Scientist: The target is a fibroblast growth factor from Scleractinia: MISCNKSLTSRWGFYLQIDEQGNVHGVREKDDYCVFEMKTTDFAKVTIRGLQSNAYFAMNDRGNLYTTDTQNPSCIWKEIHHTDGYNYYESDQHNGFFLALKRRGDPKNGRETALGQVSCAFLVTTITHNAT

The starting design is an 82-residue minibinder: DKLKFLQKILEMYIEFLELPEITEKQLKEAAKHLEQVREFFKKNSIDVDAVIKALKKYPSMSEKEREKAIQALQNLKDKLKQ

Predicted starting complex, target first:
């Protein structure tokens, strides 16, 4: 099994981050809190866990993007590969609610999101590790 | 960009097939998605029919069948590098 760590860069140019306190940010300078394990849980579905924070991105029924240290169904994202070269992450529990950052780097409420918005578009970069 | 999209799709299937256990429901869903993008692959001279056939075997895919499907997907990925 290969361990693959990822960073996610929003189309706005921010690195997606879960900080030490579990808060979601978009930041201009990548740090250790911008490194994620993206683990396949089912076909085209992933969890996204911050390696430093040990927290998962999650979405609730009010559209709040939050984090939790306990993996549960709210942490599952449908991974959508788009021909424009960006990935989109739709909450598995809450159709139409996407992982998103606003233009200034703050988290965007999932009720305000839709597939194809700049705010929902991410480039995913693999951070290479040698593992057995 | 379109080649990168196809590469990401093939990688997604490889990662899926590497799961420790795969249910009939998961195989059915994976086959459905590959059928939906079949023509896009075909337009880029990539034939995914053998992989679709392998994914449609029910109730489960044996370890040998998974390894064969992974190898077929890897070969298709290599074709996309031209």
């Amino acid at each position: 099994m290969i361990s693959c760590n990822k960073s996610l860069t929003s189309r706005w140019g921010f690195y997606l981050q879960i900080d030490e306190q579990g808060n979601v940010h978009g930041v201009r300078e990548k740090d250790d809190y911008c490194v994620f394990e993206m683990k396949t849980t089912d076909f085209a579905k992933v969890t996204i866990r911050g390696l430093q924070s040990n927290a998962y991105f999650a979405m609730n029924d009010r559209g709040n993007l939050y984090t939790t240290d306990t993996q549960n169904p709210s942490c599952i994202w449908k991974e959508i590969h788009h021909t424009d070269g960006y990935n989109y992450y739709e909450s598995d529990q809450h159709n139409g609610f996407f992982l998103a950052l606003k233009r200034r780097g703050d988290p965007k409420n999932g009720r305000e999101t839709a597939l194809g918005q700049v705010s929902c578009a991410f480039l995913v970069t693999t951070i290479t590790h040698n593992a057995t | 960009d379109k080649l990168k999209f196809l590469q990401k799709i093939l990688e997604m299937y490889i990662e899926f097939l590497e799961l420790p256990e795969i249910t009939e429901k998961q195989l059915k869903e994976a086959a459905k998605h590959l059928e939906q993008v079949r023509e896009f692959f075909k337009k880029n001279s990539i034939d995914v029919d053998a992989v679709i056939k392998a994914l449609k075997k029910y109730p489960s895919m044996s370890e040998k069948e998974r390894e064969k499907a992974i190898q077929a997907l890897q070969n298709l990925k290599d074709k996309l590098k031209q």

Where do they meet?

Colleague: The binder's first two helices cover two target patches. Binder Met12, Tyr13, Phe16, Ala30 and His33 surround target Phe43, while binder Phe5 lies across target His81, His82 and Thr83. Every structure and outcome here is computed, not measured in an assay.

Scientist: Each variant builds on the best design so far, the template. What does M12K do?

Colleague: Met12, on helix 1, touches target Phe43, Ala44 and His81. Lysine is predicted to be damaging. No reliable binding pose emerges, perhaps because partly burying a charge is costly.

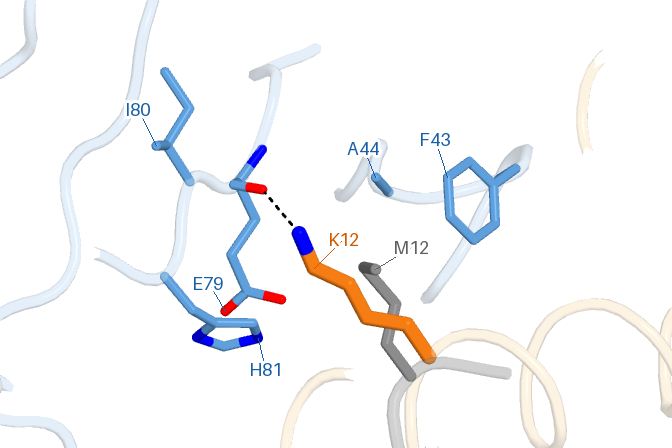
M12K near target Phe43, Ala44 and His81, with the old side chain gray, the new one orange and target residues blue. Dashes in these pictures mark polar contacts in a single prediction; the discussion ignores those that don't recur across predictions.

Scientist: And F5R, replacing the ring against target His81, His82 and Thr83?

Colleague: Predicted affinity is lower. The binder's placement becomes uncertain; flexible, charged arginine probably substitutes poorly for a flat aromatic surface.

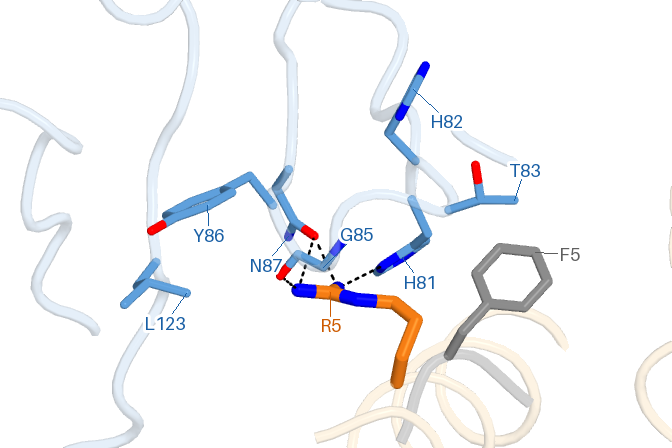
F5R beside target His81, His82 and Thr83.

Scientist: What about M12Q, at the methionine touching target Phe43, Ala44 and His81?

Colleague: It is predicted to strengthen binding and becomes the template. Gln12 leaves Phe43, keeps the other two contacts, and hydrogen-bonds to target His81 and the Glu79 backbone. A neutral amide seems to satisfy these polar groups without lysine's charge.

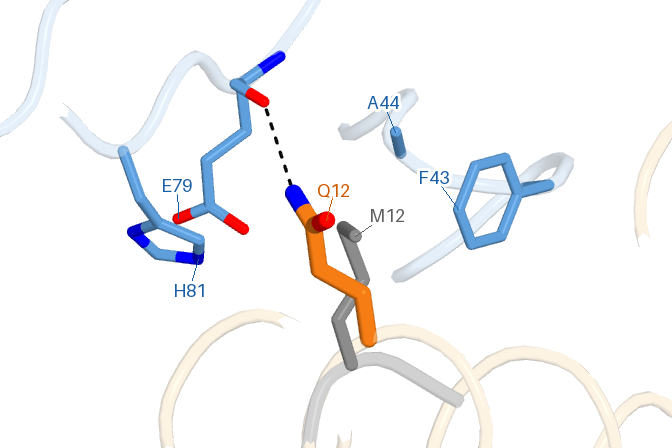
M12Q among target Phe43, Ala44, Glu79 and His81.

Scientist: How does F5L/F16Y fare?

Colleague: Phe5 covers the target's His81 patch, and Phe16 meets target Phe43. This variant is expected to be a much weaker binder. It has no dependable pose. Losing one ring or adding a hydroxyl to the other could be responsible.

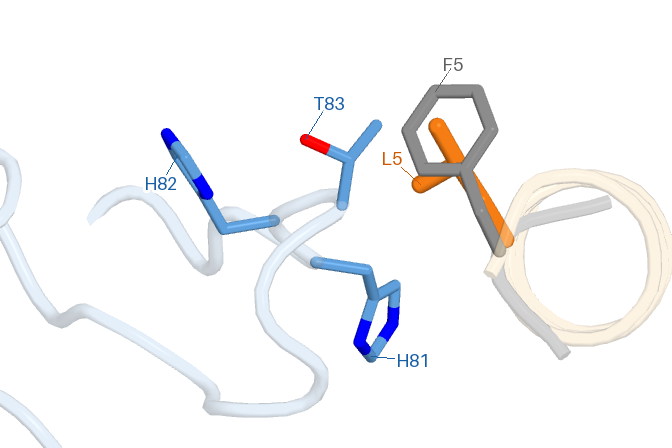
F5L against target His81, His82 and Thr83.

Scientist: What happens with E15Y?

Colleague: Glu15, on helix 1, hydrogen-bonds to target Thr40. The predicted effect is negative. Tyrosine only grazes target Lys6 and Thr40, and binder Gln12 loses its hydrogen bond to target His81. The ring apparently offers little to replace those bonds.

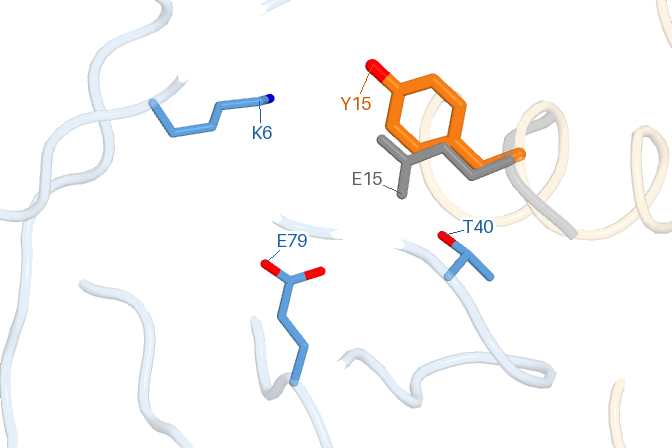
E15Y near target Lys6, Thr40 and Glu79.

Scientist: And I9N/Y13F/E15D, all on helix 1?

Colleague: Ile9 brushes target His81, Tyr13 rests against target Phe43, and Glu15 bonds to target Thr40. The combination is predicted to be severely damaging. It yields no trustworthy pose. Aspartate may be too short for Thr40, though the other mutations could matter as much.

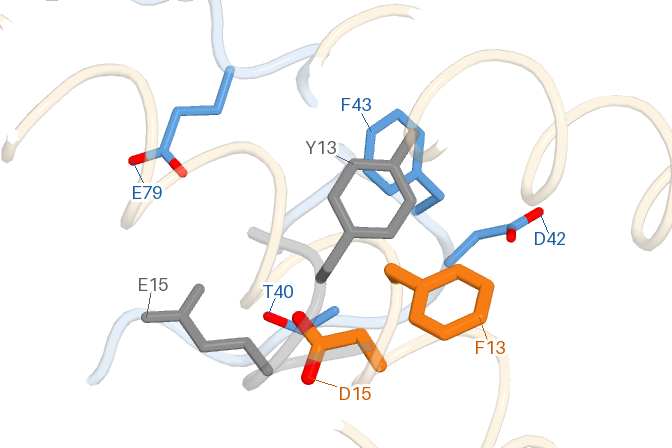
E15D and Y13F overlaid on the template's pose, near target Thr40, Asp42, Phe43 and Glu79.

Scientist: What about K8L/E15H?

Colleague: Lys8 lies against target His81, and Glu15 against target Thr40. The pair is predicted to be tolerated, with essentially no change, so the template stays. Leu8 keeps the His81 contact, while binder His15 and Glu18 hydrogen-bond to the target's N-terminal backbone. Chain ends are often mobile, which may make such bonds worth little.

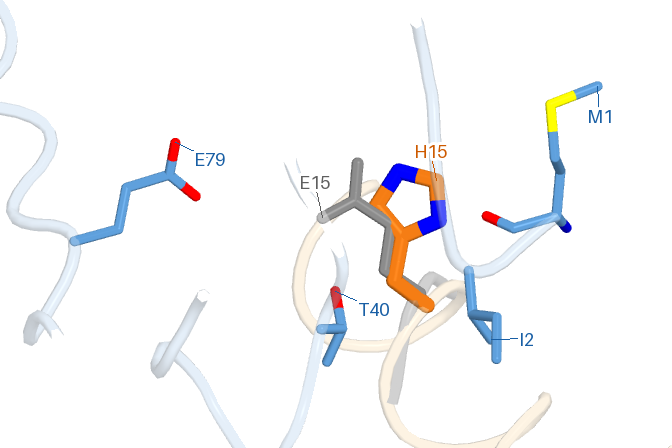
E15H with target Met1, Ile2, Thr40 and Glu79.

Scientist: What does E29R do on helix 2?

Colleague: Glu29 has no persistent target contact. Predicted affinity is higher with arginine, which is carried forward. It forms a salt bridge with target Asp42 and hydrogen-bonds to the Phe43 backbone. These gains seem to outweigh its closeness to the target's positive Lys45.

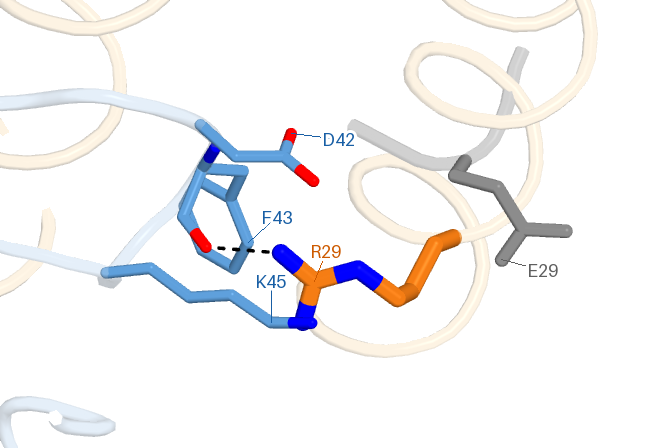
E29R beside target Asp42, Phe43 and Lys45.

Scientist: And E15R/H33I?

Colleague: Glu15 bonds to target Thr40 but sits near the similarly charged Glu79; His33 touches target Phe43. The pair is predicted to be advantageous and joins the template. Arg15 retains the Thr40 bond and forms a salt bridge with Glu79, while Ile33 gives Phe43 a nonpolar neighbor. Binder Gln12 also gains a bond to Glu79. Turning repulsion into attraction plausibly helps, but neither mutation is tested alone.

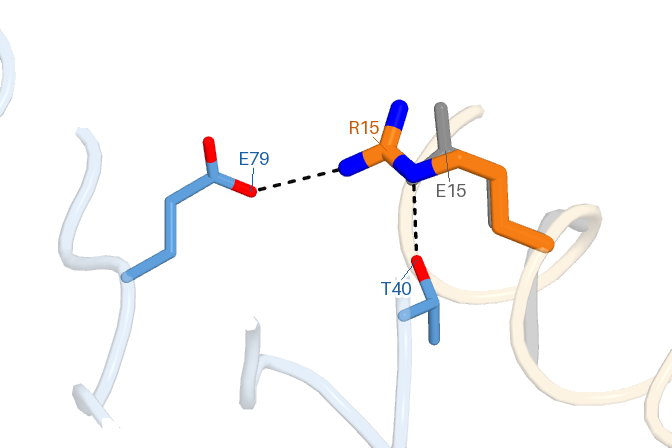
E15R with target Thr40 and Glu79.

Scientist: How about L19E/A30F?

Colleague: Leu19, in the loop after helix 1, contacts target Thr40 and Thr41, and Ala30 faces target Phe43. The predicted effect is strongly negative. No convincing complex forms. Glutamate might repel target Asp42, or phenylalanine might crowd Phe43.

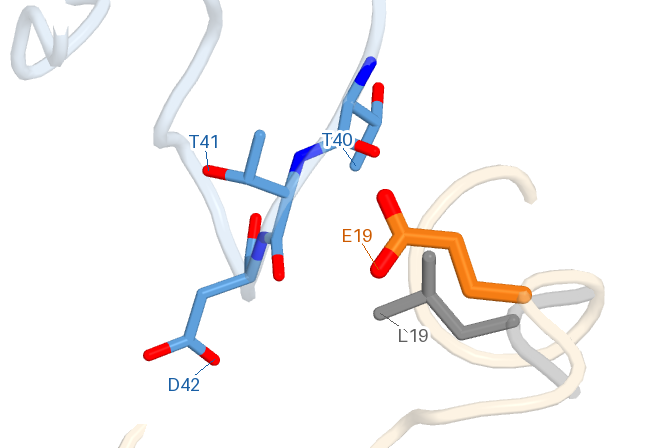
L19E overlaid on the template's pose, beside target Thr40, Thr41 and Asp42.

Scientist: And F16L/L19M?

Colleague: Phe16 lies against target Asp42 and Phe43, and Leu19 against target Thr40 and Thr41. Predicted affinity is far lower. Both replacements touch those same residues, so the contacts don't explain the drop.

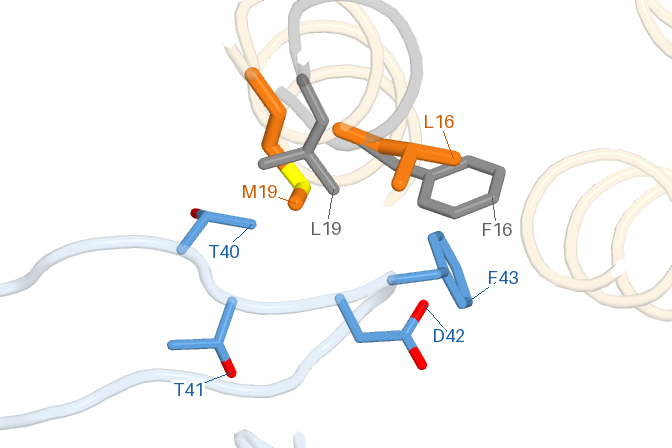
F16L and L19M along target Thr40, Thr41, Asp42 and Phe43.

Scientist: What does R29L/A30L do?

Colleague: Arg29 pairs with target Asp42, and Ala30 touches target Phe43. These mutations are predicted to weaken binding greatly. The pose is unresolved. Leucine cannot make arginine's polar bonds, and it may be too bulky at position 30.

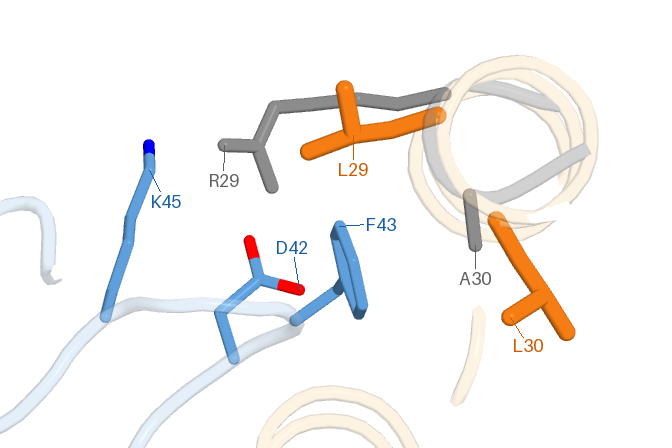
R29L and A30L overlaid on the template's pose, near target Asp42, Phe43 and Lys45.

Scientist: What about L19K/R29H/I33L?

Colleague: Leu19 meets target Thr40 and Thr41, Arg29 target Asp42, and Ile33 target Phe43. A far weaker binder is expected. It cannot be placed reliably. Shorter, mostly neutral histidine probably forfeits the salt bridge, although any of the three could contribute.

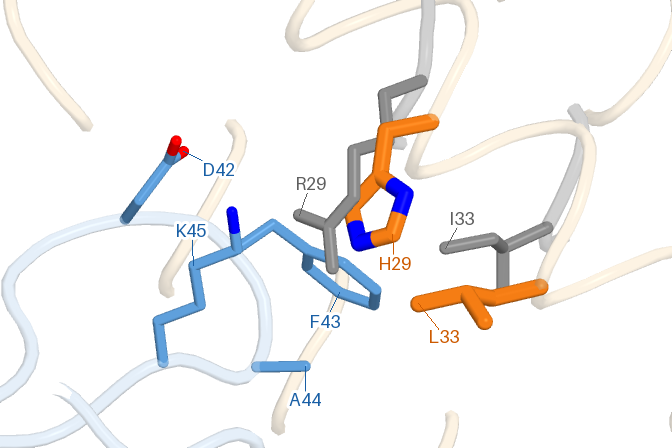
R29H and I33L near target Asp42, Phe43, Ala44 and Lys45.

Scientist: And Q12M/L19K/I33V?

Colleague: Gln12 bonds to target Glu79 and His81, Leu19 covers target Thr40 and Thr41, and Ile33 touches target Phe43. The set is predicted to be highly damaging. Its pose is uncertain too. Methionine lacks glutamine's amide, and a charge at 19 is a recurring suspect, though never isolated.

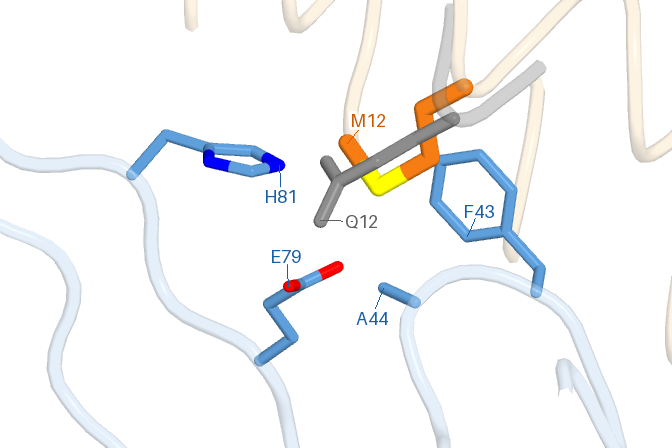
Q12M among target Phe43, Ala44, Glu79 and His81.

Scientist: How does Y13A/L34M/K77I fare?

Colleague: Tyr13 touches target Phe43; Leu34 on helix 2 and Lys77 on helix 4 make no lasting target contact. The predicted effect is positive, and all three enter the template. Ala13 still meets Phe43, Met34 now reaches it, and Ile77 stays off the interface. Trimming tyrosine may let methionine settle against the ring, but the individual contributions are unknown.

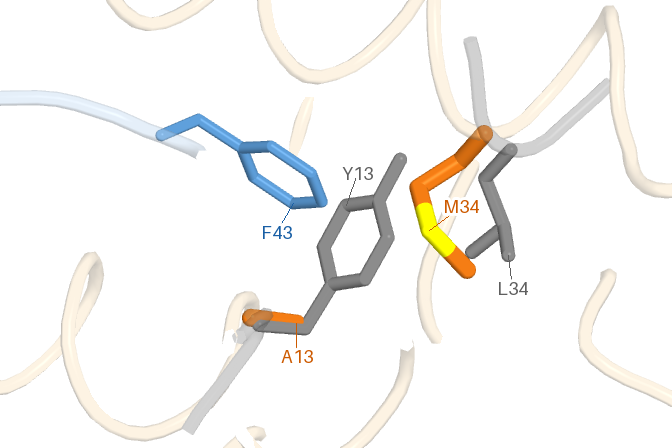
Y13A and L34M around target Phe43.

Scientist: And F16Y/M34S/F40W?

Colleague: Phe16 and Met34 both contact target Phe43, while Phe40 has no steady partner in this template. Binding is predicted to weaken sharply, so the template stands. No credible pose appears. The added hydroxyl and the small, polar serine may spoil the nonpolar pocket around Phe43; tryptophan's role is unclear.

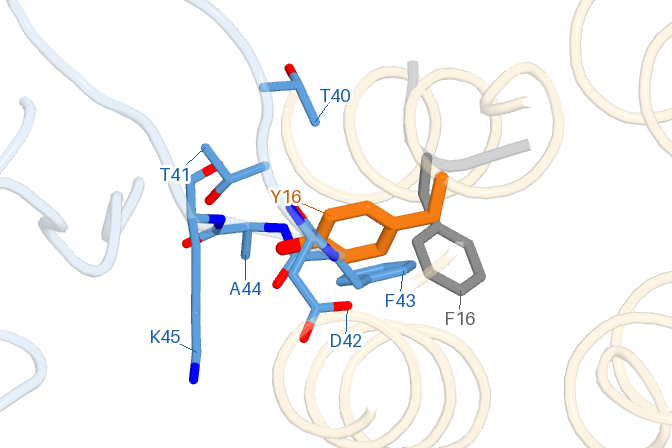
F16Y overlaid on the template's pose, beside target Thr40 through Lys45.

Scientist: Which design is best overall?

Colleague: The one carrying M12Q/Y13A/E15R/E29R/H33I/L34M/K77I. It has a confidently modelled interface and is expected to be a much stronger binder than the start: DKLKFLQKILEQAIRFLELPEITEKQLKRAAKIMEQVREFFKKNSIDVDAVIKALKKYPSMSEKEREKAIQALQNLIDKLKQ

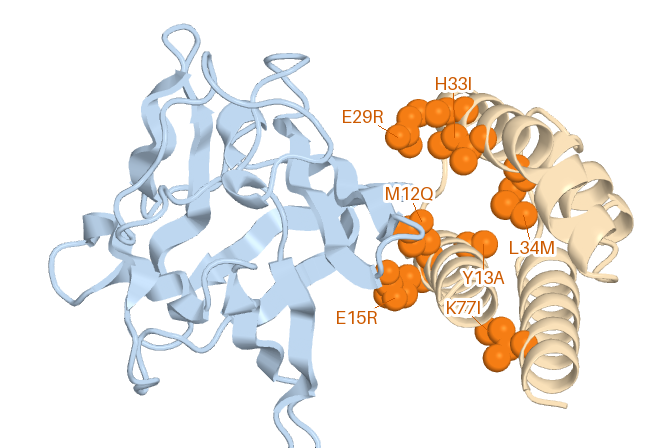
The final complex, with the target pale blue, the binder pale orange and mutated side chains as orange spheres.

Scientist: So what does this target want from a binder?

Colleague: The predictions favor a nonpolar pocket for target Phe43, built from binder Phe16, Ile33 and Met34 with small alanines at 13 and 30. They favor aromatic Phe5 over the target's His81 patch, a neutral amide at 12 bonding to target Glu79 and His81, and Leu19 against target Thr40. Arginines at 15 and 29 complement target Glu79 and Asp42, respectively.

They disfavor lysine at 12, arginine at 5 and tyrosine at 15. Replacing Phe16, Leu19 or Arg29, or enlarging Ala30, also looks risky, though that evidence comes only from combined mutations.